Scientist: The target is a bacterial cupin domain-containing protein, with this sequence: MAIEIVDVTGLARDVKKRKVIMNTRKMHAWEHYLAEPGDHTDMHCHPGDQTFMVLEGECTMRFPDGGESVMKPGVVALIEGGSFYQLVNTHDGPTVLMGTRTGPNAANQHINHETRENTRAPSDREAKVLGV

The starting minibinder is: SKMLKKLIKDGRKAARNLIEHFKVTDAQVDKEAEYVTLLVFGANGIAPDESNPAIAEMFEETLKAVKKKIRKLLAQ

Backbone model:
């Protein structure tokens, strides 16, 4: 049985960008570092179910209908596959999030709400291993 | 099946690319083989669903081939 233990906030502060931190056949976990106030994702969805939680700072989740939910440290969101959302750093400083998602990272997709296209790019390591 | 043959072919190629670009020790073979197999399934649009027996079988056969290839490459 394998056990992986990661100091997520320490890692995020050192790396200062999104990084996959755990990756198995059944699930993956990542950290996301939103460096500046107003930094945001696109409105998008994934095929898999996910949870994520704010570890430091404050993030606002926005929805296509104009709804919002404020996420402070310790607040957890469940986002079922196919549900569209956008993350916005609404903290006066960096926000650190941790997420978990069903399936391996390689099977994930990032479906843009407006275009409905998958905008996920392989990492440099993934590209070298796949030969792309 | 056709798909299994493609997954194994892609897995062996990816195993070679892994060893060519990255250092892998004997202790890391099982973890790296699973990593390669996961990438190959993702690249072929197949979620490795253990609850689906046909997909689970394809995953295990591909993983077996990838492990064998990595070990062969490390031994040369």
């Amino acid at each position: 049985m394998a056990i992986e233990i990661v100091d997520v906030t320490g890692l995020a502060r050192d790396v200062k960008k999104r990084k996959v931190i755990m990756n198995t056949r059944k699930m993956h976990a990542w950290e996301h570092y939103l460096a500046e106030p107003g930094d945001h994702t696109d409105m998008h969805c994934h095929p898999g179910d996910q949870t994520f939680m704010v570890l430091e700072g404050e993030c606002t989740m926005r929805f296509p209908d104009g709804g919002e939910s404020v996420m402070k440290p310790g607040v957890v969101a469940l986002i079922e596959g196919g549900s569209f959302y956008q993350l916005v750093n609404t903290h006066d400083g960096p926000t650190v999030l941790m997420g978990t998602r069903t399936g391996p990272n390689a099977a994930n997709q990032h479906i843009n709400h407006e275009t409905r296209e998958n905008t996920r790019a392989p990492s440099d390591r993934e590209a070298k291993v796949l030969g792309v | 099946s056709k798909m299994l043959k493609k997954l194994i072919k892609d897995g062996r190629k990816a195993a070679r690319n892994l060893i060519e670009h990255f250092k892998v020790t004997d202790a890391q073979v099982d973890k790296e083989a699973e990593y390669v197999t996961l990438l190959v399934f993702g690249a072929n649009g197949i979620a490795p669903d253990e609850s689906n027996p046909a997909i689970a079988e394809m995953f295990e056969e591909t993983l077996k081939a990838v492990k064998k290839k990595i070990r062969k490459l490390l031994a040369q």

All structures and binding changes here are a computer model's predictions, not observations.

Is the target predicted to be bound less tightly after E34D and L39I?

Colleague: No, about equally tightly, so the template stays. On the binder's second helix, Asp34 forms a salt bridge with target Arg25, which Glu34 only grazes. Ile39 keeps Leu39's packing on target Glu126 and Val129 but trades Ala106 for Leu130. The changes may be minor, or may cancel.

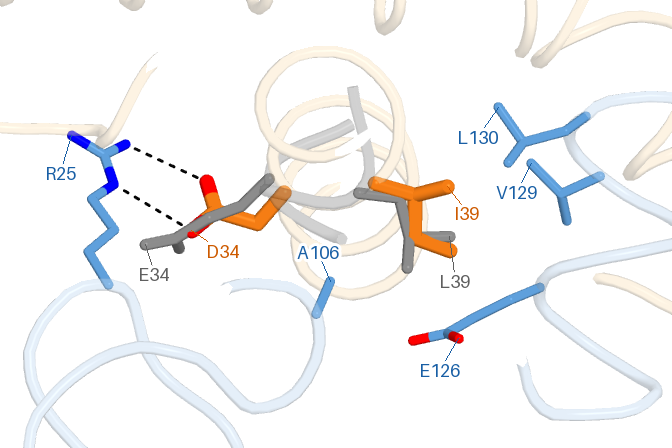
Edits E34D and L39I near target Arg25, Glu126 and Val129, with old side chains gray, new ones orange and target residues blue. Here and below, any dashes link polar atoms that lie close in one sampled model; the text goes by what most predictions agree on, which may be fewer bonds.

Scientist: So if I introduce A47F and K69E, does predicted binding go down?

Colleague: No, it rises sharply, and this becomes the template. Binder Ala47, in a loop, has no lasting target contact, whereas Phe47 lies against target Pro47, Gly48 and Gly103. Binder Pro48 also reaches target Ala107. Position 69, in the third helix, makes no steady contact either way. The ring covering small loop residues is the likelier cause, though neither edit appears alone.

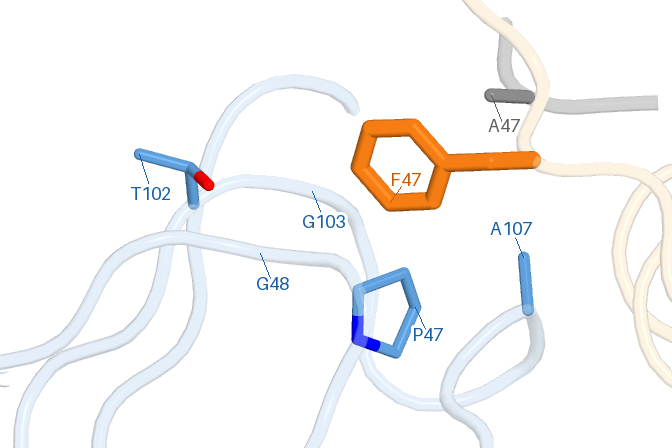
Edit A47F with target Pro47, Gly48 and Gly103.

Scientist: Does the H21N and Y35F variant represent an improvement in modelled binding?

Colleague: Yes, an improvement, and both edits carry forward. Asn21, in the first helix, rests on target Lys128 as histidine does. Phe35, in the second, keeps tyrosine's contact with target Ala106 and adds Glu126, while binder Leu38 gains target Arg25. Dropping the hydroxyl may let the ring sit more snugly, but H21N could contribute too.

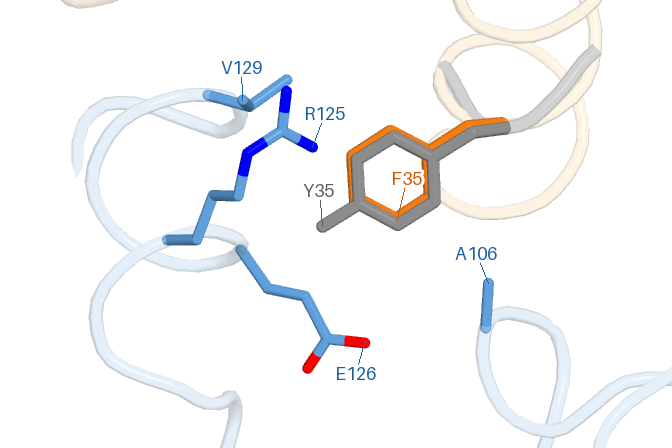
Edit Y35F with target Ala106 and Glu126.

Scientist: Is the target expected to be bound less tightly after E32Y and F35A?

Colleague: Yes, far less tightly, so we keep the template. On the second helix, Glu32's salt bridge with target Arg125 gives way to a glancing tyrosine contact, and Ala35 cannot reach target Ala106 or Glu126. Binder Leu18 and Phe47 lose some packing too. Removing either the charge or the ring could explain the drop.

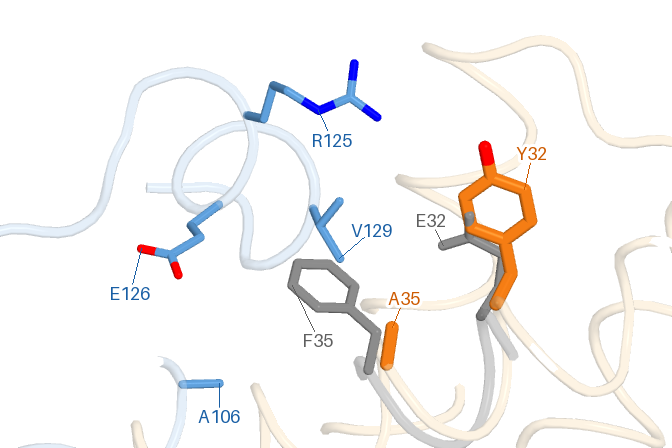
Edits E32Y and F35A with target Ala106, Arg125 and Glu126.

Scientist: If I introduce I46K and E50K in the binder's loop, does computed binding go down?

Colleague: Yes, it drops steeply, and neither edit stays. Position 46 only brushes target Gln109 either way. Glu50 forms a salt bridge with target Arg25, but Lys50 holds no steady contact, plausibly because like charges repel. Binder Leu38 and Phe59 also leave that arginine, and a new backbone hydrogen bond from binder Gly42 to target Asn118 evidently doesn't compensate.

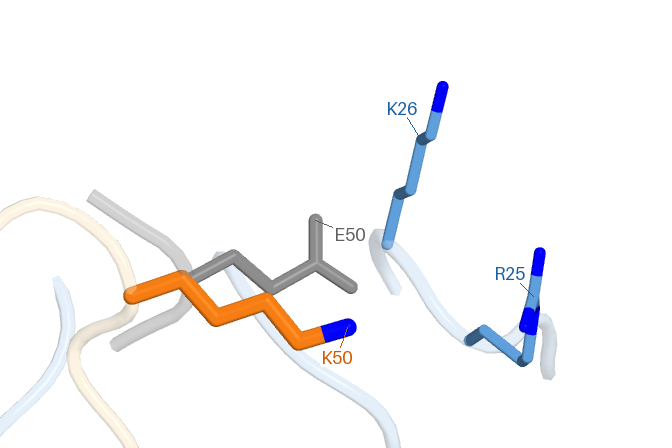
Edit E50K with target Arg25 and Lys26.

Scientist: Is the A14Y and P48D variant a predicted improvement?

Colleague: No, a severe regression, so the template stands. In the template, first-helix Ala14 touches target Val129 and loop Pro48 touches target Ala107. The variant has no reliable docking position, so its contacts are unknown. Tyrosine might crowd the valine, or aspartate might lose the shape proline gives the loop.

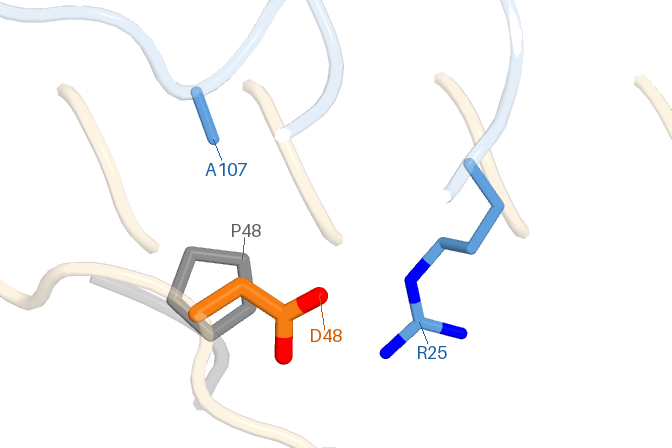
Edit P48D near target Arg25 and Ala107, with the variant laid onto the earlier design's pose.

Scientist: Does the model have the target bound less tightly after L18R and F59S?

Colleague: Yes, much less tightly, and both are dropped. First-helix Leu18 packs against target Val129, and third-helix Phe59 against target Arg25. The variant can't be placed with confidence. Both edits make a hydrophobic side chain polar, which could disturb the interface or the binder's own fold.

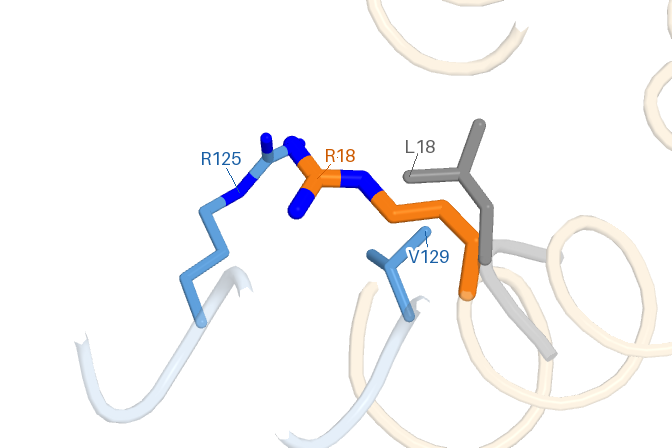
Edit L18R near target Arg125 and Val129, with the variant laid onto the earlier design's pose.

Scientist: So if I introduce L38F and G42A, does predicted binding go down?

Colleague: No, it goes up, making this the template. On the second helix, Phe38 keeps leucine's contacts with target Arg25 and Pro104 and adds Ala106 and Ala107. Ala42 settles against target Ala107, which glycine only skims. Binder Phe47 shifts toward that alanine too, and binder Glu60 pairs with Arg25, though binder Pro48 and Glu50 lose packing. The broader ring may cover more nonpolar surface while alanine steadies the helix, but their shares can't be separated.

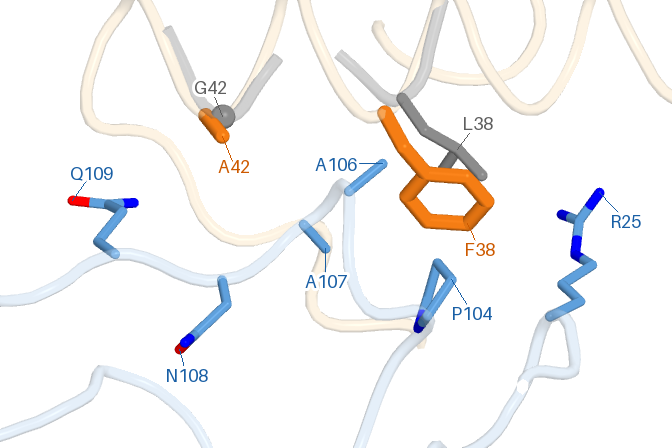
Edits L38F and G42A with target Arg25, Pro104, Ala106 and Ala107.

Scientist: Does the L39Y and A42Y variant improve modelled binding?

Colleague: No, it is far worse, and the template remains. Binder Leu39 nestles among target Ala106, Glu126, Val129 and Leu130, and binder Ala42 sits against target Ala107. With two tyrosines, no trustworthy arrangement emerges. Crowding at one or both sites is a reasonable guess.

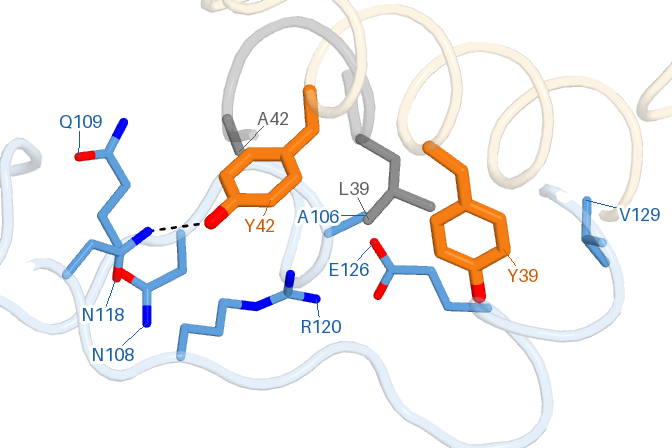
Edits L39Y and A42Y with target Ala106, Gln109, Glu126 and Val129.

Scientist: Is the target predicted to be bound less tightly after F47L and F59T?

Colleague: Yes, less tightly, so neither is kept. Binder Phe47 spans target Pro47, Gly48, Thr102 and Ala107, while leucine reaches only the proline. Binder Phe35 and Phe38 also slip off target Ala106, although some contacts form elsewhere. Position 59 just grazes target Arg25 either way, so I suspect the lost ring at 47, though Thr59 could affect the fold.

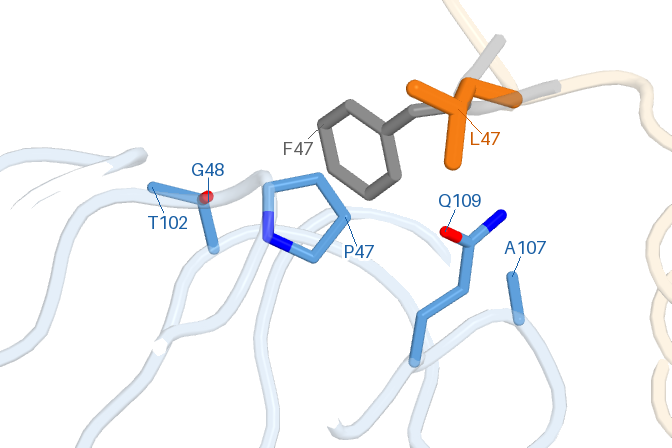
Edit F47L with target Pro47, Gly48, Thr102 and Ala107.

Scientist: If I introduce N17R and L63M, does computed binding go down?

Colleague: No, it holds about steady, and the template is unchanged. First-helix Asn17 packs on target Val129 and hydrogen-bonds to its backbone. Arg17 does both, adds a bond to the target's Leu130 backbone, and stretches along Lys128 to Gly131. Third-helix position 63 stays marginal to target Arg25. The contacts don't explain why that extra reach brings no gain.

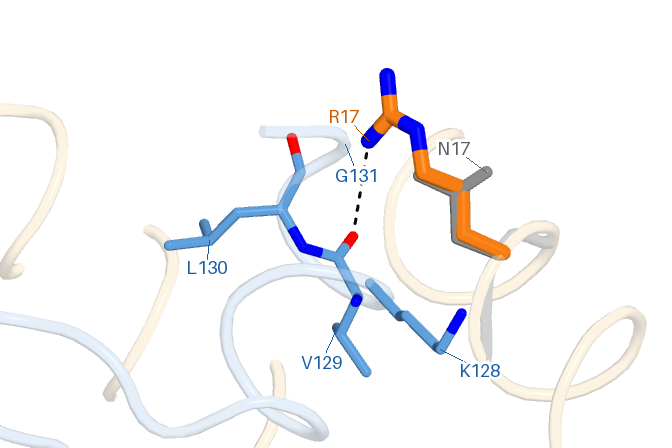
Edit N17R with target Lys128, Val129, Leu130 and Gly131.

Scientist: Does the A42R and L63I variant represent a predicted improvement?

Colleague: No, a regression, so we keep the template. Binder Arg42 gives up alanine's packing on target Ala107 for a hydrogen bond to the target's Ala106 backbone and a salt bridge with Glu126. However, it presses against target Arg120, and binder Phe38 loses Ala106. Ile63, like leucine, hardly meets target Arg25. Bulk and charge repulsion may outweigh the new bonds.

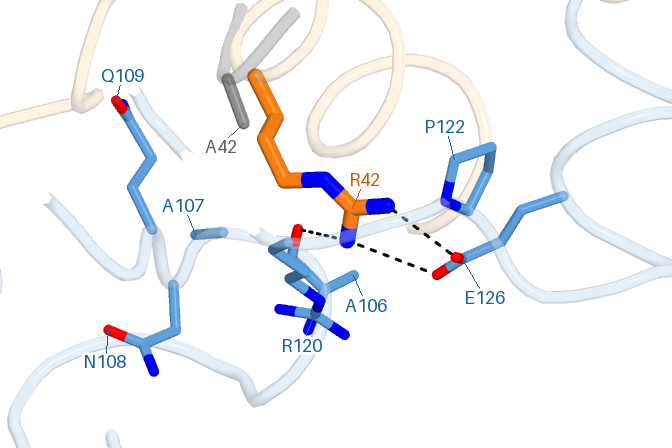
Edit A42R with target Ala106, Ala107, Arg120 and Glu126.

Scientist: Is the target expected to be bound less tightly after L18I and F35V?

Colleague: Yes, less tightly, and both are set aside. Binder Ile18 still meets target Val129, but Val35 loses phenylalanine's hold on target Ala106 and Glu126, and binder Leu39 loses target Leu130. Like alanine earlier, valine seems too short at 35, although both come with a second edit.

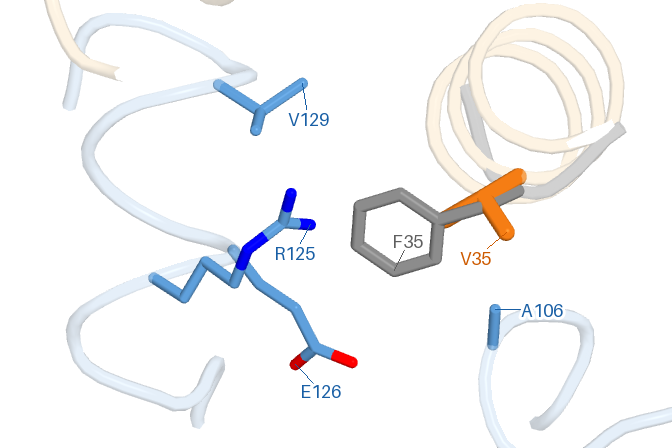
Edit F35V with target Ala106 and Glu126.

Scientist: So if I introduce F22M and L39H, does modelled binding go down?

Colleague: Yes, it falls sharply, and the template stays. Binder Phe22, in the loop after the first helix, lies against target Arg125 and Lys128, while Leu39 contacts target Ala106, Glu126, Val129 and Leu130. The variant's placement is too uncertain to read. Polar histidine may suit that mostly greasy patch poorly, or methionine may be a poor substitute for the ring.

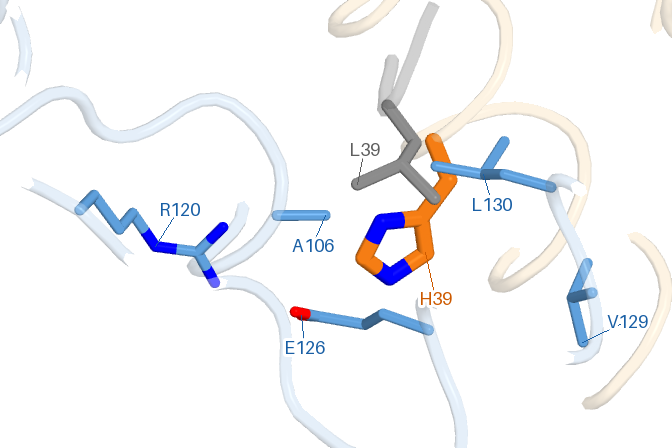
Edit L39H with target Ala106, Glu126, Val129 and Leu130.

Scientist: Is the A42M and F47M variant an improvement in predicted binding?

Colleague: No, a large regression, so neither carries forward. Binder Met42 still packs on target Ala107. Met47 merely brushes that residue and loses phenylalanine's contacts with target Pro47, Gly48 and Thr102. As with leucine, a flexible chain seems unable to replace the flat ring, though extra bulk at 42 may also matter.

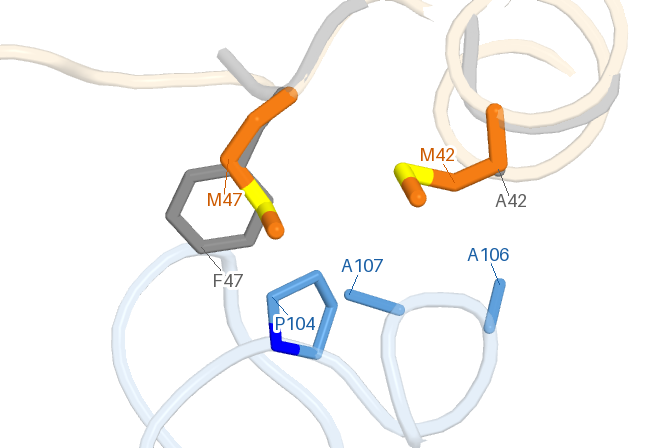
Edits A42M and F47M with target Pro104, Ala106 and Ala107, the old binder laid onto the new pose.

Scientist: Does the model have the target bound less tightly after L18F and F59H?

Colleague: Yes, far less tightly, and the template holds. Binder Leu18 packs on target Val129, while Phe59 has little target contact. No dependable complex is predicted for the variant. Phenylalanine may be too bulky at 18, or histidine may unsettle the binder's own packing.

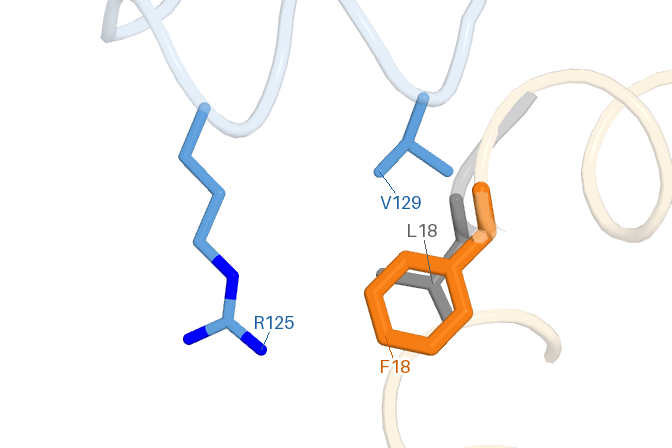
Edit L18F with target Arg125 and Val129.

Scientist: Which design is best overall?

Colleague: The one carrying H21N, Y35F, L38F, G42A, A47F and K69E, with a confidently modelled interface and far better predicted binding than the start: SKMLKKLIKDGRKAARNLIENFKVTDAQVDKEAEFVTFLVFAANGIFPDESNPAIAEMFEETLKAVKKEIRKLLAQ

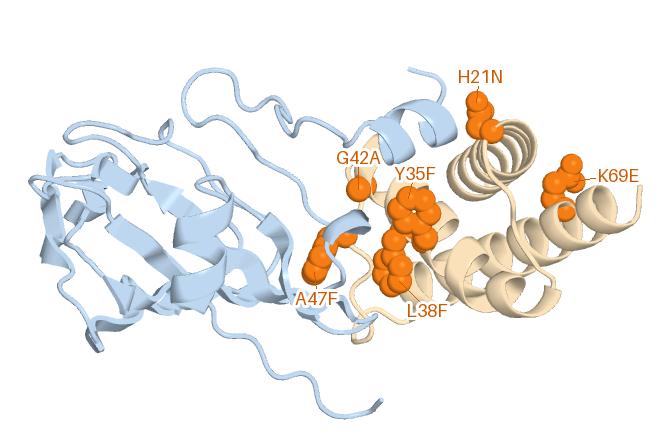
The whole final complex, with the target pale blue, the binder pale orange and side chains that differ from the start as orange spheres.

Scientist: What does this target want from a binder?

Colleague: The predictions favor broad hydrophobic coverage flanked by acidic side chains. Phenylalanine suits binder position 47 over target Pro47, Gly48, Thr102 and Ala107, position 38 over Arg25, Pro104 and the two alanines, and position 35 against Ala106 and Glu126. Binder Ala14, Asn17, Leu18 and Leu39 surround target Val129, while binder Asn21 and Phe22 lie along target Lys128. A small alanine fits at binder position 42. Binder Glu32 pairs with target Arg125, and binder Glu34 and Glu60 with target Arg25.

The predictions disfavor losing the rings at binder positions 35, 47 or 59, bulky residues at 42, rings at 18 or 39, and positive charge near the target's arginines. Since every edit comes paired with another, these preferences remain inferences.